# Shaping a minibinder against calpastatin

The target is calpastatin from *Hymenobacter lapidarius*, possibly a single domain of it.

Target sequence: MGTTNNMQRFVDAQASSYQTALSEIKNGKKRSHWMWYIFPQIQGLGLSETARFYALADVREAAAYLAHPVLGSRLLEISRALLRLESADARHILGSPDDLKLKSSMTLFALVGTDPVFQQVLNKFYQGSPDDKTLRIVAAQ

Starting binder: QAKGVKLSKKERKELKEKIKAIIFKRFGVKPGGSPSKRNRKQSKRLRKQLDKILSKMSGERLIKFAKLLEELEKQ

The two are predicted to dock like this:
Amino acid sequence: MGTTNNMQRFVDAQASSYQTALSEIKNGKKRSHWMWYIFPQIQGLGLSETARFYALADVREAAAYLAHPVLGSRLLEISRALLRLESADARHILGSPDDLKLKSSMTLFALVGTDPVFQQVLNKFYQGSPDDKTLRIVAAQ
Amino acid sequence: QAKGVKLSKKERKELKEKIKAIIFKRFGVKPGGSPSKRNRKQSKRLRKQLDKILSKMSGERLIKFAKLLEELEKQ
Repeated sequence: MGTTNNMQRFVDAQASSYQTALSEIKNGKKRSHWMWYIFPQIQGLGLSETARFYALADVREAAAYLAHPVLGSRLLEISRALLRLESADARHILGSPDDLKLKSSMTLFALVGTDPVFQQVLNKFYQGSPDDKTLRIVAAQ
Repeated sequence: QAKGVKLSKKERKELKEKIKAIIFKRFGVKPGGSPSKRNRKQSKRLRKQLDKILSKMSGERLIKFAKLLEELEKQ
């Protein structure tokens, strides 16, 4: 069934953009367009072609993303960079609607992974509350 | 497991409690110790979310969701 573990689309997108994304987060303000493939979401949340292209099909693909030696390491690194910021204002750091994309992404990875960083991001920016839409989609799959 | 499986009220309750326990563990909700005011509010909010989601699910979906969560625990 889900034979396409197509992590390459993330590797390709991040090859030229990951260091920029990390630098912007470390400086407390997102200034360029990278949200879809740096903080991926479960399928069903975004309607644009770009959102659909970078959506993770299910929790198995999310787990595969996190287990990927490059992508998983980067997700941990940039999530930890968010925790180091003094600001807890996701809307200011990321803008709208990217602040909501962070919540959904961190909910998904908190569900599939064991590293505490994802819940720590939810605690810092979202009062520990997971994204309801993400939970509904996962439960329906 | 099988499409259209009917679960008893007791079986549904047990399955929902199993799902909630796994989710609470994943989102760092700690039932013991000296809970902060924030932790109590977080626990209440998550329980409300889960009760709403689970109350609308068929027995078949509850079984599938529980199996999925158990598989994730093995990783």

All structures and binding outcomes here are computed predictions, not measurements.

## Helix 1 and the patch around target Leu111

The first mutant has isoleucine in place of the binder's Phe27, whose ring rests against target Thr107, Ala110, Leu111, Leu122, Pro130 and Leu135. It is predicted to bind more loosely than the starting design, which remains the baseline. Isoleucine reaches only Ala110 and Leu111, suggesting that this broad, mostly nonpolar patch needs size as well as hydrophobicity.

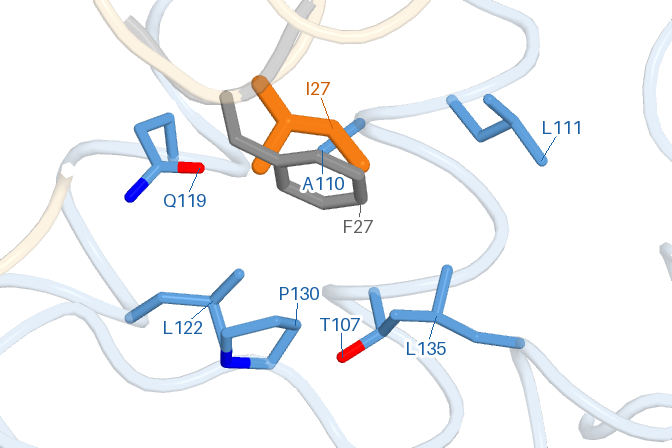
Isoleucine (orange) in place of binder Phe27 (gray), with target residues including Leu111 and Leu122 in blue. In every panel, a dashed line is a polar contact in that particular model; a bond that most other predictions lack is treated as absent in the text.

Next come tyrosine in place of the same Phe27 and phenylalanine in place of Glu17, a helix 1 residue with no lasting target contact. Given these mutations, the model expects improved binding, and both enter the baseline. Tyrosine keeps the ring's contacts and adds a hydrogen bond to the backbone of target Thr107, while Phe17 makes no steady contact. The bond is a plausible benefit, but the two mutations cannot be separated.

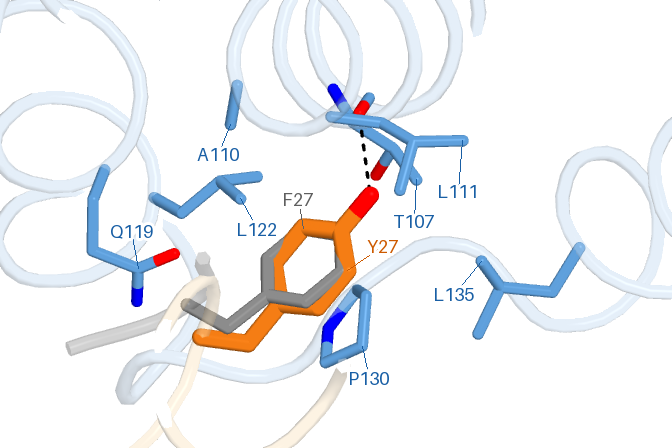
Tyrosine in place of binder Phe27, beside target Thr107, Leu111 and Leu122.

## Helix 2 and the loop that follows

On helix 2, methionine goes in place of Gln49, which touches and hydrogen-bonds to target Asp132. The prediction is that this strengthens binding, so Met49 is carried forward. It gives up the bond but lies against both Asp132 and Pro130. A flexible nonpolar chain may gain more here than a polar group that must compete with water.

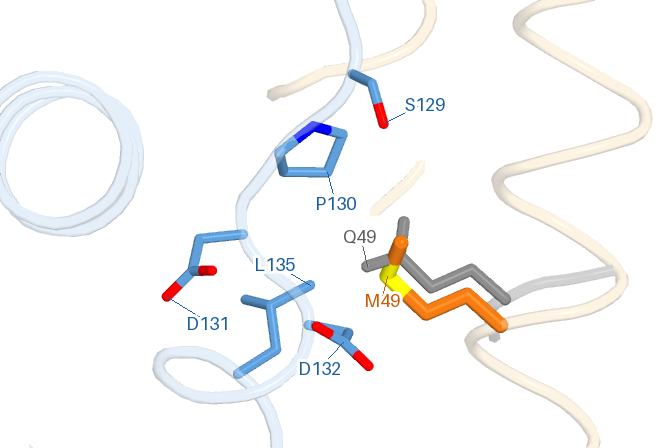
Methionine in place of binder Gln49, near target Pro130 and Asp132.

Consider lysine in place of Arg26, arginine in place of Gln42 and leucine in place of Met57. On the target, Arg26 touches Leu111 and hydrogen-bonds to the backbone of Leu111 and Gly113, Gln42 bonds to the Gln127 backbone, and the loop residue Met57 touches Ala139. The combination is predicted to help binding and becomes the baseline.

Lys26 and Leu57 preserve their predecessors' contacts, while Arg42 switches to bonding with target Asn123 and lying against Gly128. Arginine's reach may suit that spot, though no mutation can take sole credit.

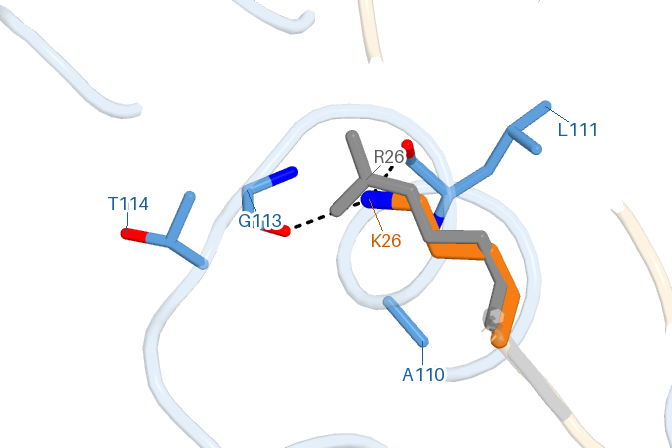
Lysine in place of binder Arg26, beside target Leu111 and Gly113.

## Helix 3 and positions outside the interface

This mutant has alanine in place of Leu57, lysine in place of Arg61 and phenylalanine in place of Leu72. Leu57 touches target Ala139; on helix 3, Arg61 bonds to the backbone of target Ala140 and Gln141, and Leu72 sits against target Val59, Leu111 and Val112. Predicted binding is looser, and the baseline stays.

Lys61 keeps the bonds, but Ala57 loses touch with the target and Phe72 trades target Leu111 for Ala63. Binder Leu69 and Gln75 pick up target Leu111 and Thr114, respectively. These gains apparently fail to offset the lost or rearranged nonpolar packing.

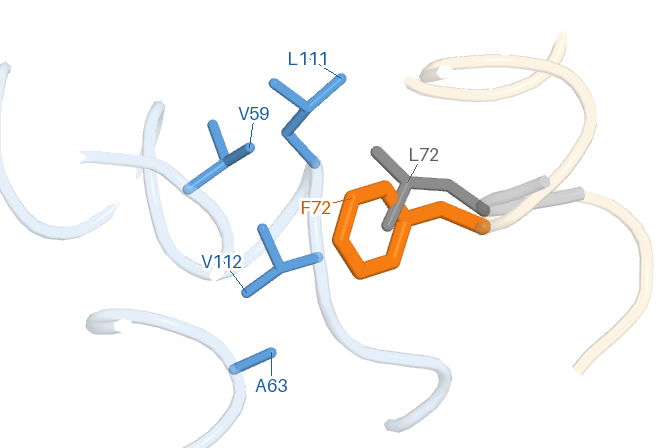
Phenylalanine in place of binder Leu72, among target Val59, Ala63, Leu111 and Val112.

Now take glutamate in place of Lys16, arginine in place of Lys44 and aspartate in place of Ala66, one on each binder helix and none in steady contact with the target. The model expects greatly diminished binding, and the mutant is dropped. No reliable bound arrangement emerges, and the contacts do not explain why. One possibility is that aspartate, a poor helix former, disturbs the binder's fold.

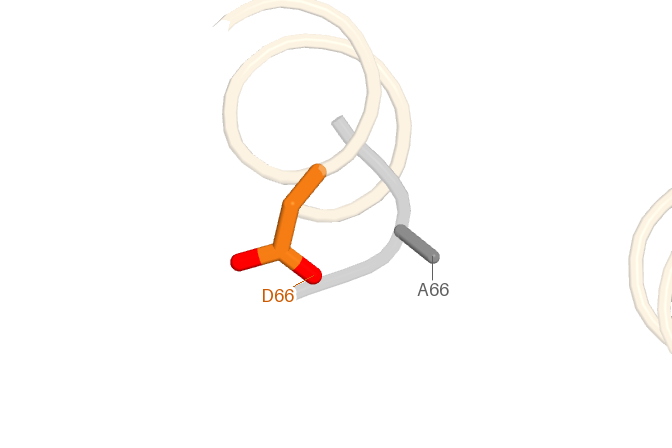
Aspartate in place of binder Ala66, overlaid on the baseline's pose, with no target residue close enough to draw.

## Helix 1 and its neighbors at target Leu111

The next mutant carries isoleucine in place of Tyr27, the ring that spans the patch and bonds to target Thr107, and methionine in place of Leu72, which meets target Val59, Leu111 and Val112. The pair is predicted to weaken binding and is not kept.

Met72 retains leucine's partners, but Ile27 touches only target Ala110, Pro130 and Leu135 and cannot form the hydrogen bond. Binder Arg42 also shifts from target Asn123 to Gln127. Given the earlier isoleucine result, losing the ring is the likelier cause.

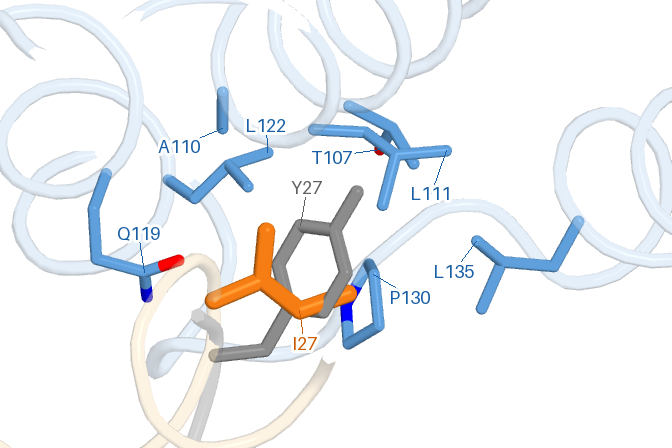
Isoleucine in place of binder Tyr27, near target Ala110, Pro130 and Leu135.

Consider arginine in place of Lys26, which touches target Leu111 and bonds to the backbone of Leu111 and Gly113. Predicted binding is about the same, so lysine stays. Arginine keeps those bonds without the packing on Leu111, and binder Arg45 gains a bond to target Ser129. Either long, positive side chain seems able to serve these backbone oxygens.

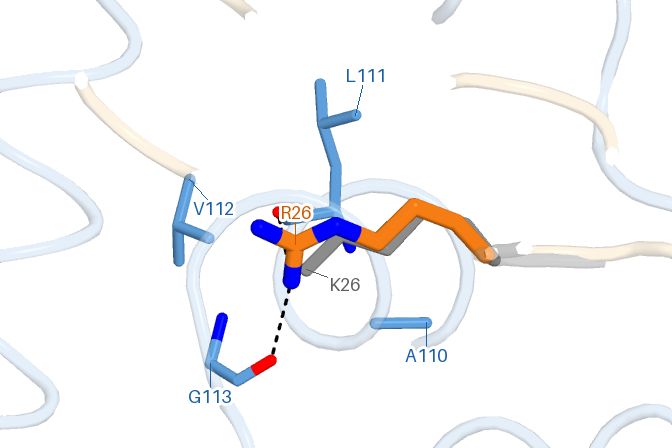
Arginine in place of binder Lys26, beside target Leu111 and Gly113.

Another mutant combines tyrosine in place of Lys26, asparagine in place of Tyr27 and isoleucine in place of Met49. The old residues supply the backbone bonds around target Leu111, the ring on the patch and a contact with target Asp132. The mutant is expected to bind far more loosely, and the baseline stands. The model cannot place it with confidence, perhaps because neighboring anchors change at once, though no single mutation can be blamed.

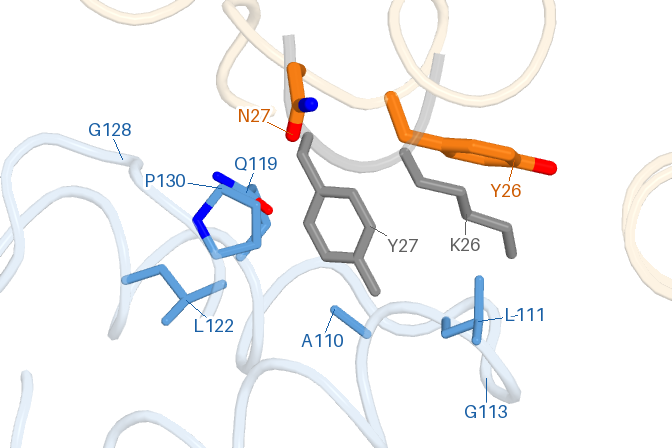
Tyrosine in place of binder Lys26 and asparagine in place of Tyr27, overlaid on the baseline's pose near target Leu111, Gly113 and Leu122.

Tryptophan in place of Lys26, the donor to the backbone of target Leu111 and Gly113, is tried alone. The model expects sharply diminished binding, so lysine remains. Tryptophan touches Leu111 but makes neither bond, and binder Tyr27 loses its own contact with Leu111. The bulky ring probably both removes a polar anchor and unsettles its neighbor.

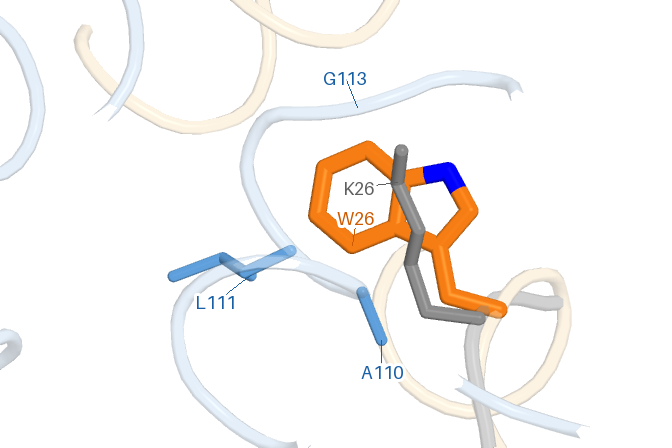
Tryptophan in place of binder Lys26, beside target Ala110, Leu111 and Gly113.

Next is glutamine in place of Tyr27, whose ring stretches from target Thr107 to Leu135. The prediction is that it weakens binding, and it is set aside. Glutamine touches only target Gln119, and binder Leu72 loses target Leu111. A slim polar chain seems a poor cover for this nonpolar surface.

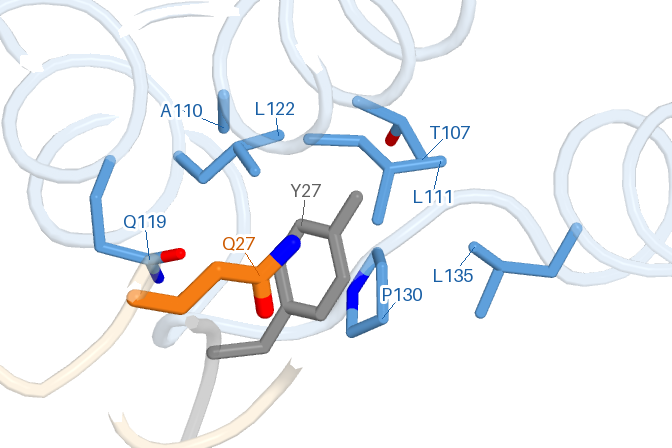
Glutamine in place of binder Tyr27, with target Leu111, Gln119 and Leu122.

Now consider phenylalanine in place of Tyr27, lysine in place of Arg61 and arginine in place of Lys67. Tyr27 bonds to target Thr107 and Arg61 to target Ala140 and Gln141, while Lys67 on helix 3 has no steady partner. Predicted binding is essentially unchanged, and none is adopted.

Phe27 covers most of the patch without the bond, Lys61 keeps only the bond to Ala140, and Arg67 stays clear. Binder Leu57 also gains a contact with Ala140. The result suggests that the ring at position 27 matters more than its hydroxyl.

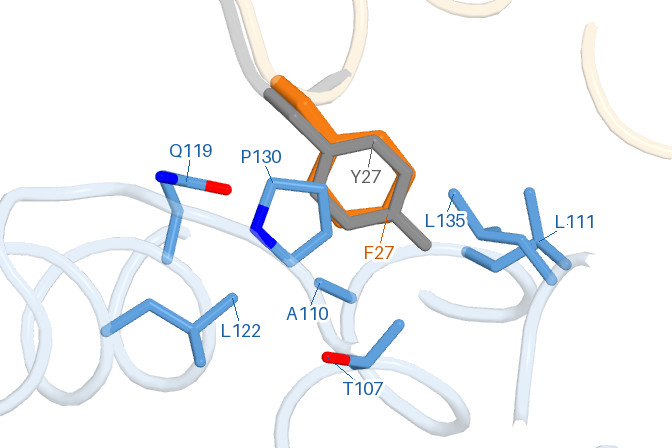
Phenylalanine in place of binder Tyr27, among target Thr107, Leu111, Leu122 and Pro130.

This mutant has methionine in place of Ile23, which only grazes target Leu111, and glycine in place of the terminal Gln75, which bonds to the backbone of target Val112. Its computed binding is practically indistinguishable from that of the baseline, which stays. Met23 reaches target Leu135, while Gly75 makes no lasting contact. The gain and loss may cancel, or both may be minor.

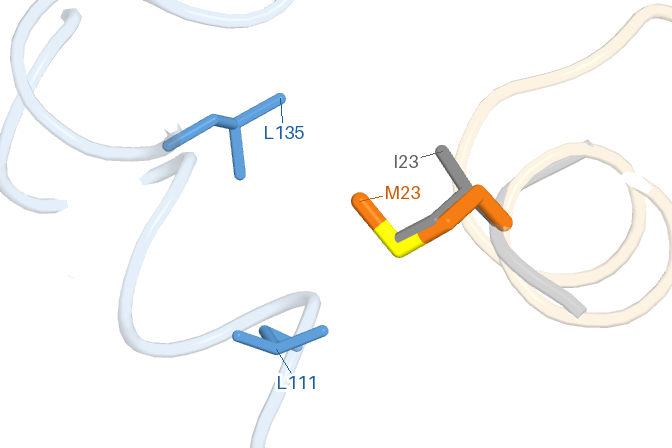
Methionine in place of binder Ile23, near target Leu111 and Leu135.

## Across the three helices

Next come methionine in place of Arg42, tyrosine in place of Lys64 and lysine in place of Leu72. On the target, Arg42 bonds to Asn123, Lys64 on helix 3 bonds to the Gln141 backbone, and Leu72 nestles against Val59, Leu111 and Val112. The model expects much poorer binding, and the mutant is discarded. It has no dependable pose. Removing positive hydrogen-bond donors and putting a charge among nonpolar residues could each contribute.

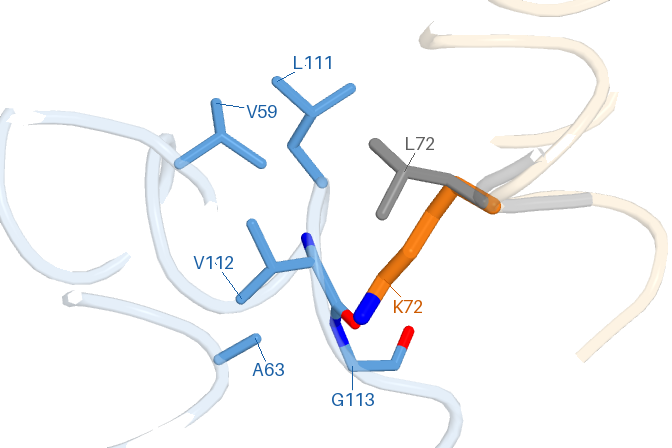
Lysine in place of binder Leu72, overlaid on the baseline's pose near target Val59, Leu111 and Val112.

On helix 2, lysine goes in place of both Arg42, the partner of target Asn123 and Gly128, and Leu46, which touches target Pro130. The pair is predicted to weaken binding greatly and is not kept. Lys42 bonds to target Gln127 instead, and Lys46 still touches Pro130. These modest changes hardly explain so large a drop, though a charge against the nonpolar proline ring may be costly.

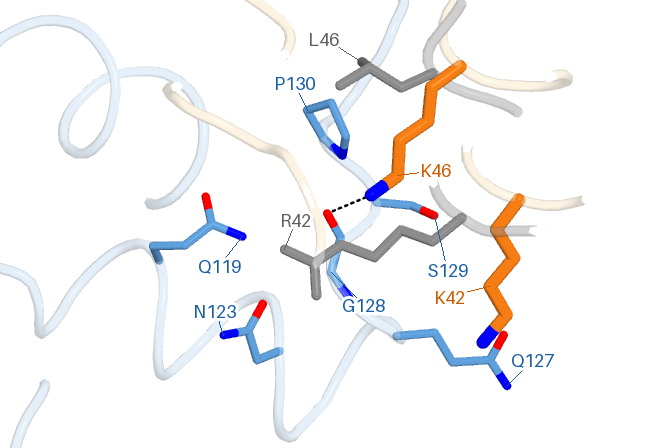
Lysine in place of binder Arg42 and Leu46, near target Asn123, Gln127 and Pro130.

Consider serine in place of Tyr27, the ring against target Thr107, Leu111 and their neighbors. It is predicted to hurt binding, so tyrosine stays. Serine merely brushes target Gln119. Elsewhere, binder Arg42 moves from target Asn123 to Gln127, Lys64 loses its bond to target Gln141, and Leu72 loses target Leu111. Emptying the patch appears to disturb distant contacts too.

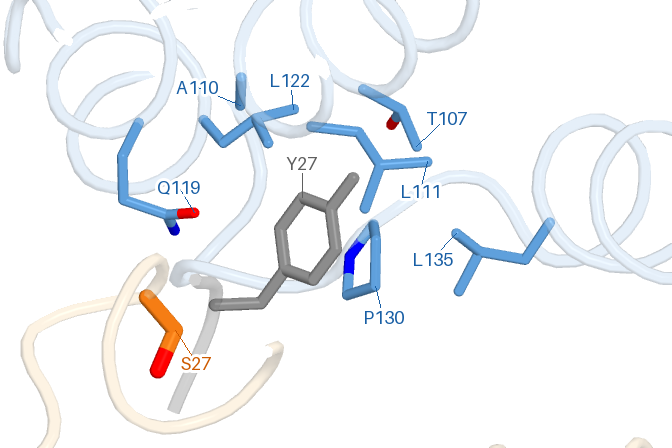
Serine in place of binder Tyr27, with target Thr107, Leu111 and Gln119.

Histidine in place of Tyr27, on that same patch, is paired with tryptophan in place of Ile53, which lies against target Leu135 and Arg136 from helix 2. The mutant is predicted to bind far more loosely, and the baseline holds. No trustworthy pose is found. Histidine may be too small and polar, or tryptophan too bulky, but the pair cannot be disentangled.

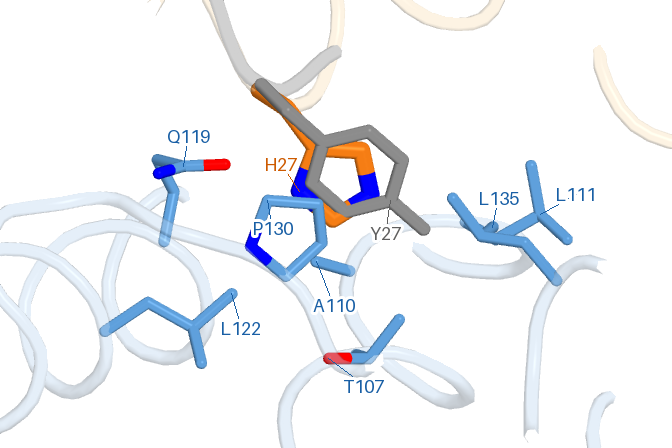
Histidine in place of binder Tyr27, near target Thr107, Leu111 and Leu122.

## What this target wants

The best design carries Phe17, Lys26, Tyr27, Arg42, Met49 and Leu57. It is predicted to bind far better than the starting design, with a confidently modelled interface.

Final binder: QAKGVKLSKKERKELKFKIKAIIFKKYGVKPGGSPSKRNRKRSKRLRKMLDKILSKLSGERLIKFAKLLEELEKQ

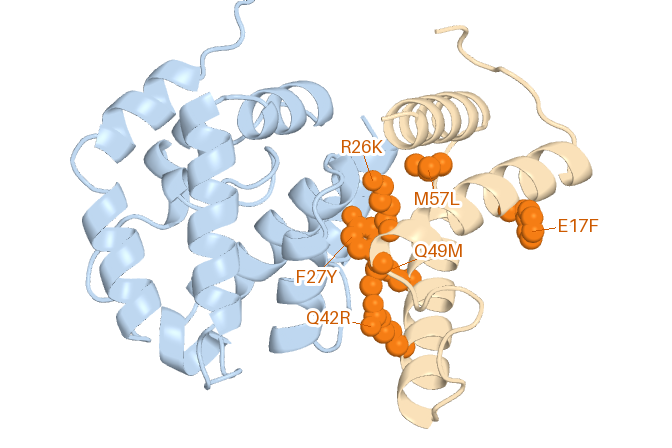
The final complex, with the target pale blue, the binder pale orange and side chains that differ from the start as orange spheres.

The predictions favor tyrosine or phenylalanine at binder position 27, covering the patch around target Leu111, Leu122 and Pro130. Beside it, position 26 needs lysine or arginine to reach the backbone of target Leu111 and Gly113. Methionine is preferred to glutamine at position 49, by target Asp132.

Evidence elsewhere comes from combined mutations and is less certain. It favors keeping the binder's Leu46, Ile53, Leu57 and Leu72 for nonpolar packing, Arg42 for target Asn123, and positive donors at positions 61 and 64 for the target's terminal backbone.

Avoid smaller, nonaromatic side chains at position 27 and tryptophan at position 26. Be wary of charges at positions 46 and 72, and do not assume that residues outside the interface are free to change.